# Reshaping a nanobody interface against an HNH nuclease domain

The surface this nanobody covers on its target, an HNH nuclease domain-containing protein, runs from a helix near the N-terminus, across a second helix and the proline-containing loop after it, to an exposed strand edge. Nothing here is measured: all structures and binding effects are computed predictions.

Target sequence: MASTEEDVAYFKRLFRYEGGTLIRKVTTSSRALAGDSVGCENNAGYLQVSVKSKPLYVHRIIWEMHNGPIPEGMEIDHINQVRTDNRIENLRLVSHQGNLKKPIDEQWQY

Starting nanobody: QVQLQESGGGLVQAGGSLRLSCAASGNILSIRRMGWYRQAPGKERELVASILYIGDTKYADSVKGRFTISRDNAKNTVYLQMNSLKPEDTAVYYCAAEAYVPPSGGGGYAELRTYWGQGTQVTVSS

Folding the sequences together gives this model.
């Protein structure tokens, strides 16, 4: 699900980043009020939010707001492996192949 | 493999204006931060201004209110508008970019590295 530069600009209009969370800047519905923090945990333990009727991962939005669209073939993972800890310093850009094969035990495996 | 190309330097009288530009090219995944540093003879290189992709800016106290940094994210280009120039602004101005590049060896984490331009001379005559 690739973002464009226009998508990332839209995220910046909707949200403000604050210490690992997104805060709504604008009200978009009666259930999405300015000032609310965003994100519901999905079955895999990631925070998600609906944007234009599409479920998006909060950590991906955070990374893209700071760095631009996630490049093809790349993923965003959590350095400390806590899927709800979305502080920008806990997010890293990895190759899709490397993310799938990351072992638990080494350089944090890194 | 990443190159930063500055332009817009030169000689200007005190009170004048210059606009610096810097375009990044090469094998770049994304650019988190771009900025301008300067170095006068016999002095340390100092931050002039920086701008993050997200939009936050930072300025040296000595240039606040006179210089404005901006960036065009689609063009990987940063600009420095320098107004009300003073002789003490005379320096070589360097563009810098903090960018993700593809990981070595075909897998793993992209590296966040800092790249520098060759510098452009700005001289402000009294």
């Amino acid at each position: 699900m690739a973002s464009t530069e226009e998508d990332v600009a839209y995220f910046k209009r909707l949200f403000r980043y604050e210490g690992g969370t997104l805060i709504r800047k604008v009200t978009t519905s009666s259930r999405a009020l300015a000032g609310d923090s965003v994100g519901c945990e999905n079955n895999a333990g990631y925070l998600q939010v609906s944007v234009k009727s599409k479920p998006l991962y909060v950590h991906r939005i955070i990374w893209e707001m700071h760095n631009g669209p996630i490049p093809e073939g790349m993923e965003i993972d959590h350095i400390n492996q806590v899927r709800t800890d979305n502080r920008i310093e806990n997010l890293r850009l990895v190759s899709h192949q490397g993310n799938l094969k990351k072992p638990i035990d080494e350089q944090w495996q890194y | 493999q990443v190159q930063l190309q500055e332009s817009g330097g030169g000689l200007v009288q005190a009170g004048g204006s210059l606009r610096l530009s810097c375009a990044a090219s090469g094998n770049i995944l994304s650019i988190r931060r771009m900025g301008w540093y300067r170095q006068a003879p016999g002095k340390e290189r100092e931050l002039v201004a920086s701008i993050l992709y997200i939009g936050d800016t930072k300025y040296a106290d000595s240039v606040k209110g006179r210089f404005t940094i901006s960036r065009d994210n689609a063009k990987n280009t940063v600009y420095l508008q320098m107004n009300s120039l003073k002789p003490e602004d005379t320096a070589v101005y360097y563009c810098a970019a903090e960018a993700y590049v593809p990981p070595s060896g075909g897998g793993g984490y992209a590296e966040l590295r800092t790249y520098w331009g060759q510098g452009t001379q700005v001289t402000v005559s009294s």

Numbering is sequential along each chain, with no antibody scheme. In the starting design, which is the first lead, CDR1 sits by the target's loop, CDR2 lies against the helices, and CDR3 pairs its backbone with target Leu93 and Ser95.

## Ile54Trp/Ala110Leu

With Ile54Trp/Ala110Leu, the nanobody is predicted to bind far worse than the start. Trp54 in CDR2 adds target Lys12 to its contacts, and Leu110 in CDR3 adds target Met74 and Val94. However, binder Tyr53 loses its packing against target Val8 and Met65, so the added bulk may disturb an existing fit.

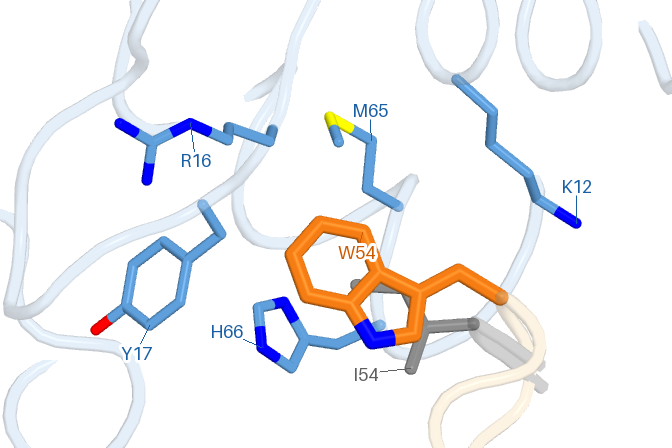
Ile54Trp beside target Lys12, Met65 and His66, with the old side chain gray, the new one orange and target residues blue. These views use one predicted model apiece and draw its polar contacts as dashes; the text counts only contacts that most of the models share.

## Ser30Tyr

Ser30Tyr is expected to give a much weaker binder. Ser30 in CDR1 hydrogen-bonds to the backbone of target Asn67, whereas the tyrosine candidate has no reliable placement. The ring may be too large for this spot.

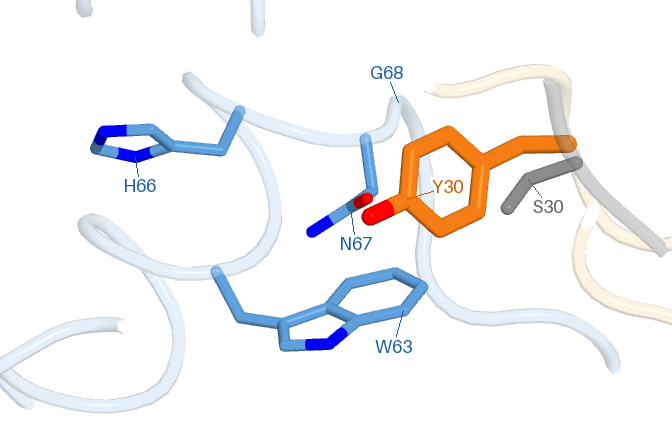
Ser30Tyr laid onto the earlier pose, near target Trp63, Asn67 and Gly68.

## Ser30Ile/Tyr100Lys

For Ser30Ile/Tyr100Lys, predicted affinity decreases sharply, and the binding geometry becomes uncertain. Besides removing the serine hydroxyl, this puts a flexible, charged chain where a CDR3 ring rests against target Trp63, Asn67 and Leu93. Lysine seems poorly suited to that largely hydrophobic patch, though its effect is not isolated.

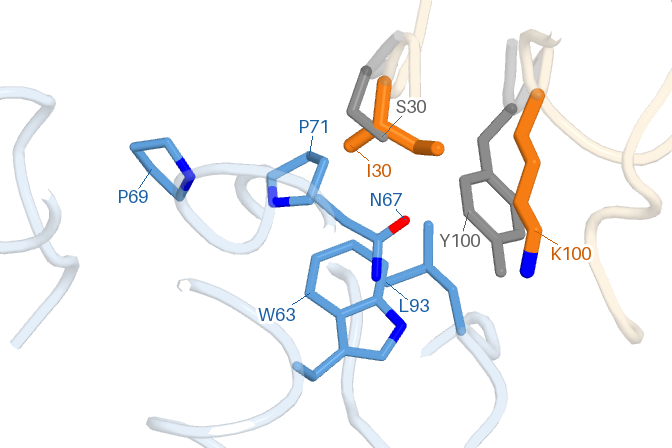
Ser30Ile/Tyr100Lys with target Trp63, Asn67, Pro71 and Leu93.

## Arg32Asn/Gly108Thr

Arg32Asn/Gly108Thr is predicted to be very harmful. Arg32 in CDR1 only grazes target His66, Asn67 and Ile88, and asparagine no longer reaches Ile88. Thr108 in CDR3 keeps the backbone pairing with target Ser95 and meets Gly98, but loses another hydrogen bond to Ser95. These modest changes do not readily explain so large a drop.

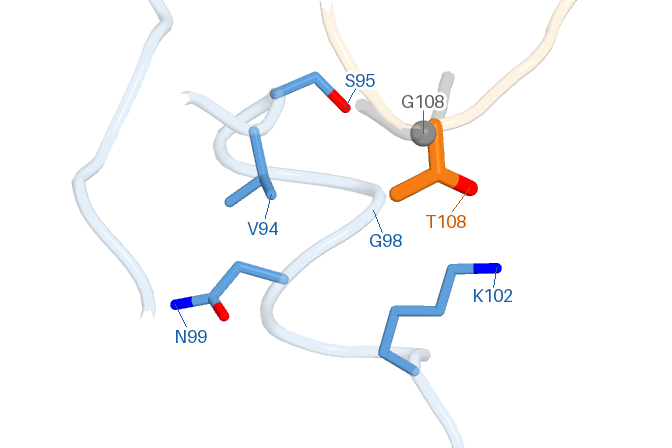
Gly108Thr near target Val94, Ser95 and Gly98.

## Pro102Leu/Gly108Asn

Pro102Leu/Gly108Asn leaves predicted affinity about unchanged, so the lead stays. Leu102 in CDR3 brushes target Met74, where proline has no lasting contact, and Asn108 retains the backbone pairing with target Ser95. Glycine therefore appears dispensable at 108.

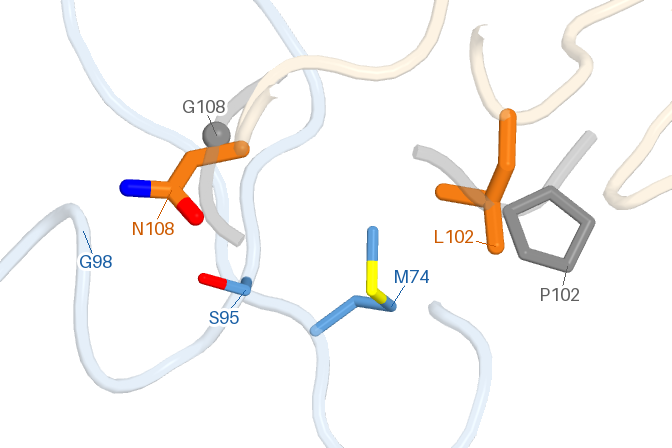
Pro102Leu/Gly108Asn with target Met74, Ser95 and Gly98.

## Ala110Tyr

The Ala110Tyr candidate is predicted to bind far worse. Ala110 lies against target Leu93 and hydrogen-bonds to it backbone to backbone, while tyrosine yields no dependable complex. Strand pairing holds chains close together, which probably leaves little room for a ring.

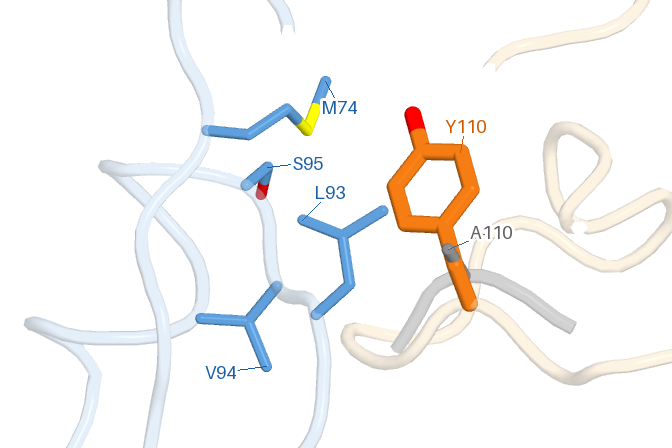
Ala110Tyr beside target Met74, Leu93 and Val94.

## Tyr53Leu

With Tyr53Leu, predicted affinity decreases greatly. Tyr53 hydrogen-bonds to target Glu5 and spreads across Val8, Lys12 and Met65 through Gly68. The leucine candidate cannot be placed with confidence, suggesting that a shorter, branched chain is a poor substitute for the broad aromatic face.

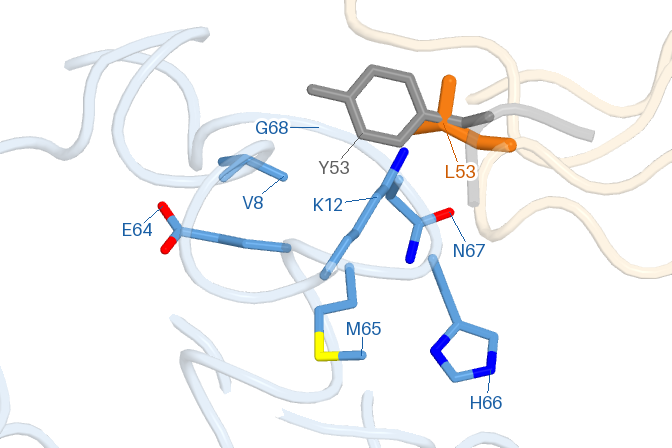
Tyr53Leu among target Val8, Lys12 and Met65 through Gly68.

## Tyr53Thr/Gly108Thr/Tyr109Met

Tyr53Thr/Gly108Thr/Tyr109Met is expected to be a much weaker binder, and its pose is unresolved. It removes both the ring at 53 and that of Tyr109 in CDR3, which contacts target Arg92 and Val94. The previous candidate makes position 53 a plausible cause, but the other replacements may contribute.

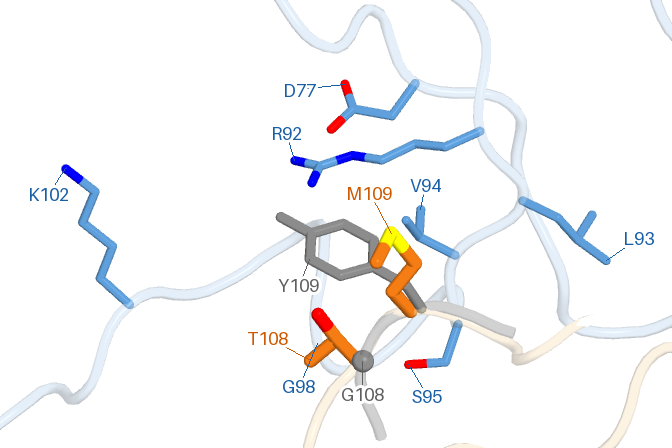
Gly108Thr/Tyr109Met near target Arg92, Val94, Ser95 and Gly98.

## Ile54Val/Tyr109Ser

Ile54Val/Tyr109Ser is predicted to be harmless, with no gain to carry forward. Ser109 loses tyrosine's hydrogen bond to target Arg92 and most of its packing. The pose shifts: Val54 trades target His66 for Lys12, and binder Arg32 settles against target His66, Asn67 and Ile88. These gains may offset the losses.

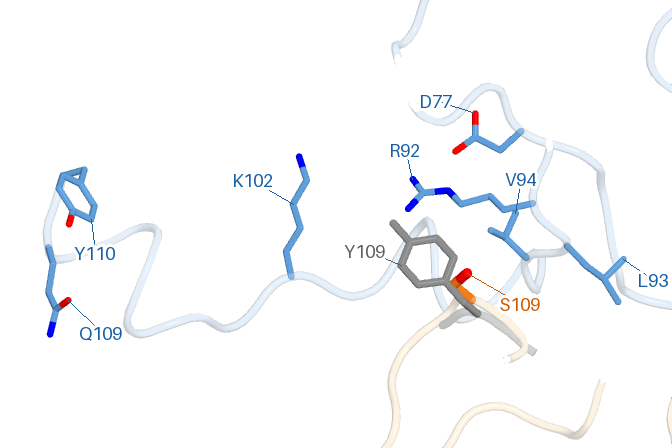
Tyr109Ser with target Arg92, Leu93 and Val94.

## Tyr53Phe/Tyr100Phe/Gly108Tyr

Tyr53Phe/Tyr100Phe/Gly108Tyr is predicted to bind better and becomes the current lead. In a shifted pose, Phe53 gives up tyrosine's hydrogen bonds and lies against target Glu5, Gly68 and Pro69. Phe100 keeps target Trp63, Asn67 and Leu93, so its hydroxyl seems unnecessary.

Tyr108 preserves the pairing with target Ser95 and covers Gly98, whose lack of a side chain can leave space for a ring. Binder Asp56 also gains a salt bridge to target Lys12. No single replacement can take the credit.

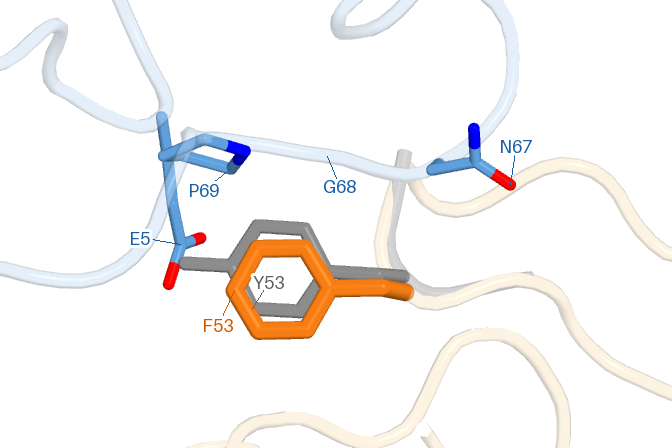
Tyr53Phe with the old binder laid onto the new pose, near target Glu5, Gly68 and Pro69.

## Phe100Trp/Gly107Thr/Tyr109Arg

Phe100Trp/Gly107Thr/Tyr109Arg is expected to be a weaker binder than the current lead. Trp100 stays on target Trp63 and Leu93 and hydrogen-bonds to Asn67. However, Thr107 loses glycine's backbone hydrogen bond with target Leu100, and Arg109 brings positive charge close to target Arg92. Either could outweigh the new bond.

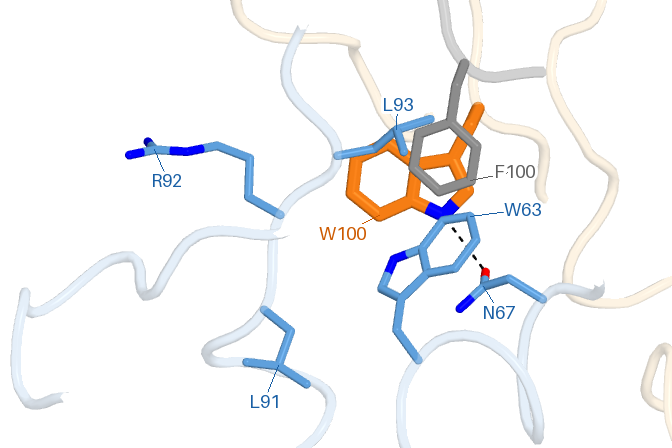
Phe100Trp beside target Trp63, Asn67, Arg92 and Leu93.

## Ile54Val

With Ile54Val alone, predicted affinity increases, and the replacement is kept. Both side chains touch target Lys12, but Val54 adds a hydrogen bond to it through its own backbone. Trimming one carbon may let CDR2 approach the lysine more favorably.

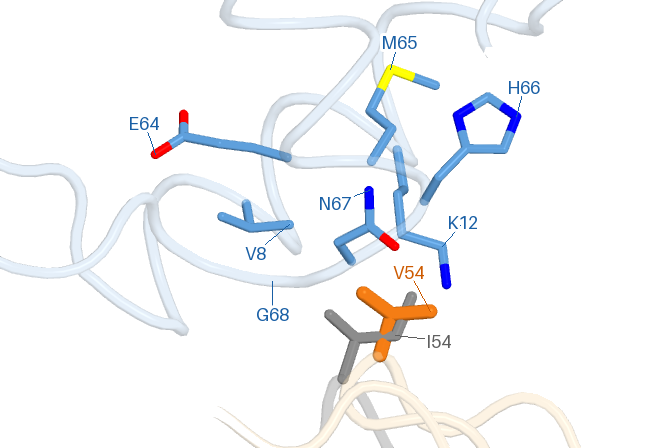
Ile54Val near target Lys12, Met65 and His66.

## Ser30Gly

Ser30Gly is predicted to be harmful. In the current lead, Ser30 only skims target Pro71, and glycine makes no persistent contact. That small loss is an incomplete explanation, and extra loop flexibility may also cost something.

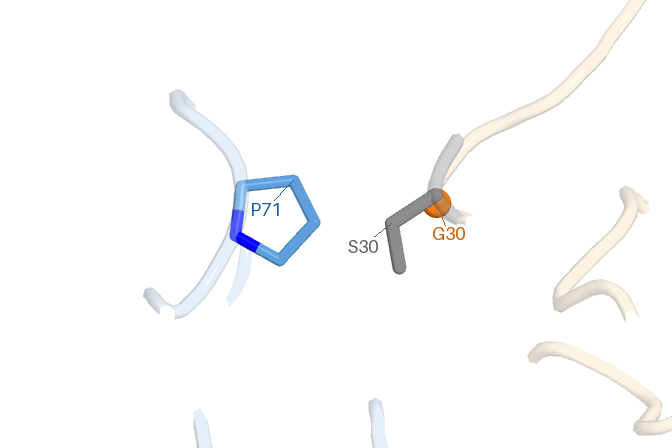
Ser30Gly beside target Pro71.

## Arg32Asp/Gly107Lys

The Arg32Asp/Gly107Lys candidate is predicted to bind much worse and has no trustworthy pose. In the current lead, Arg32 hydrogen-bonds to target Asn67, which a short aspartate may not reach. Gly107 sits by target Leu100 and Lys101, where lysine could add crowding or repulsion.

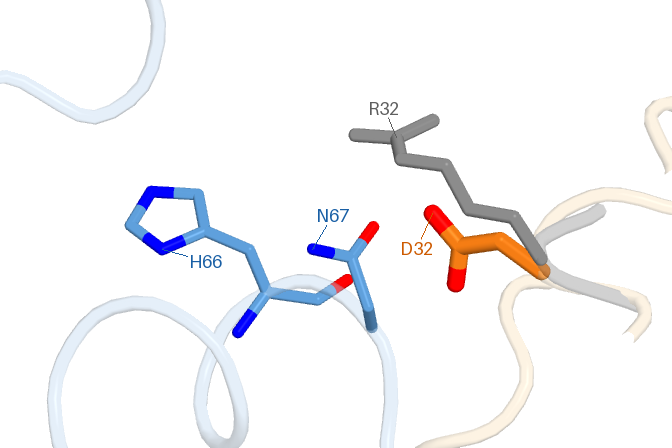
Arg32Asp laid onto the earlier pose, near target His66 and Asn67.

## Ser30Ile/Tyr109Ile

Ser30Ile/Tyr109Ile is expected to be a stronger binder, and both replacements are carried forward. Ile30 turns a glancing contact into packing against target Gly68, Pro69 and Pro71, a good chemical match for nonpolar proline rings. Ile109 still touches target Arg92 but loses the hydrogen bond to it and the Val94 contact, and binder Tyr108 takes over both.

Binder Leu29 also regains target Pro71. Ile30's presence here points toward Lys100 as the problem in Ser30Ile/Tyr100Lys, although the surrounding design differs.

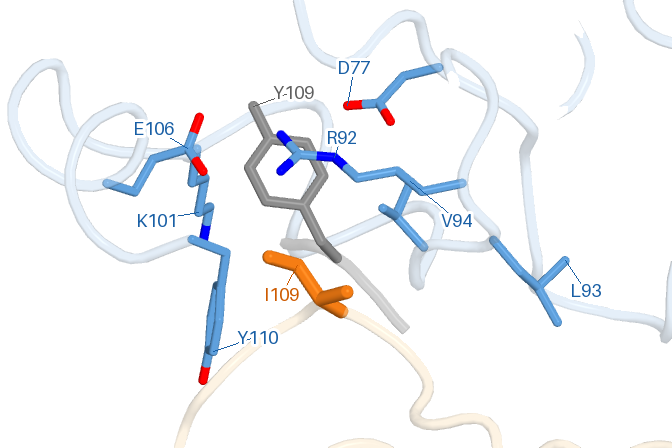
Tyr109Ile with target Arg92, Leu93 and Val94.

## Asp56Glu/Phe100Val/Tyr108Val

For Asp56Glu/Phe100Val/Tyr108Val, predicted affinity decreases steeply, and no convincing complex emerges. The valines remove the rings covering target Trp63 and Leu93 at one site and Val94, Gly98 and Lys102 at the other. Glutamate lengthens the CDR2 side chain paired with target Lys12. Lost aromatic surface is a likely cause, but the effects cannot be separated.

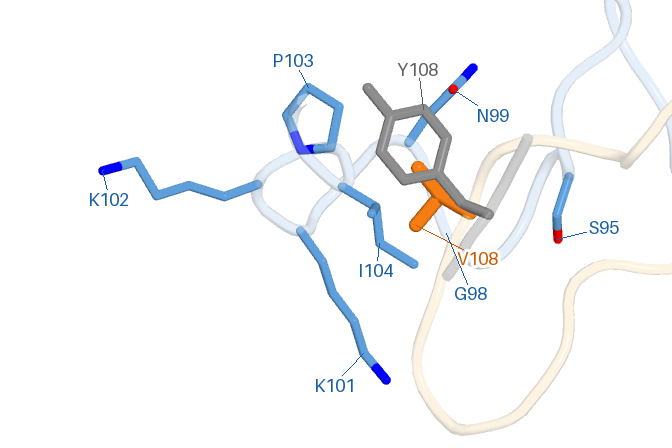
Tyr108Val near target Ser95, Gly98 and Lys102.

## Leu29Tyr/Phe53Tyr

Leu29Tyr/Phe53Tyr is predicted to bind about as well as the current lead and is not kept. Tyr29 in CDR1 retains target Met74 and exchanges Pro71 for Leu93. Tyr53 restores a hydrogen bond to target Glu5, while binder Asn73 loses its packing there and binder Tyr108 loses its bond to target Arg92. The trades appear to cancel.

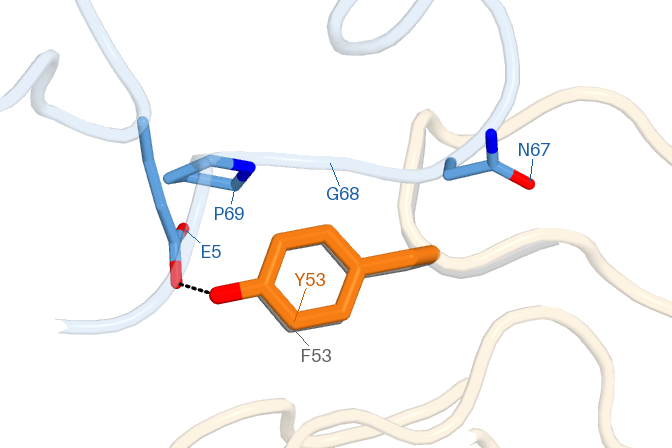
Phe53Tyr beside target Glu5, Gly68 and Pro69.

## The resulting design

The best design carries Ser30Ile/Tyr53Phe/Ile54Val/Tyr100Phe/Gly108Tyr/Tyr109Ile. It is predicted to bind far better than the start, with a confidently modelled interface.

Final nanobody: QVQLQESGGGLVQAGGSLRLSCAASGNILIIRRMGWYRQAPGKERELVASILFVGDTKYADSVKGRFTISRDNAKNTVYLQMNSLKPEDTAVYYCAAEAFVPPSGGGYIAELRTYWGQGTQVTVSS

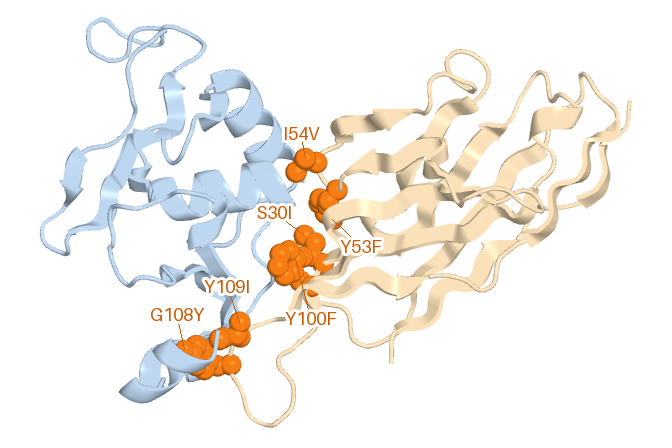
The whole final complex, with the target pale blue, the binder pale orange and side chains that differ from the start as orange spheres.

## What this target wants from a binder

The predictions favor aromatic rings at three binder positions: phenylalanine or tyrosine at 53 against target Glu5, Gly68 and Pro69, phenylalanine at 100 against target Trp63 and Leu93, and tyrosine at 108 over target Gly98. The evidence for 100 and 108 comes only from combined replacements.

Around these, they favor compact nonpolar residues: valine at 54, isoleucines introduced together at 30 and 109, and alanine at 110, with CDR3 backbone pairing to target Leu93 and Ser95 intact. Polar support comes from binder Arg32, Asp56 and framework Asn73, which meet target Asn67, Lys12 and Glu5 respectively.

The predictions argue most directly against tyrosine at 30 or 110, glycine at 30 and leucine at 53. With less certainty, they also discourage removing the ring at 100, replacing Arg32, or placing positive charge near target Arg92 or Lys101.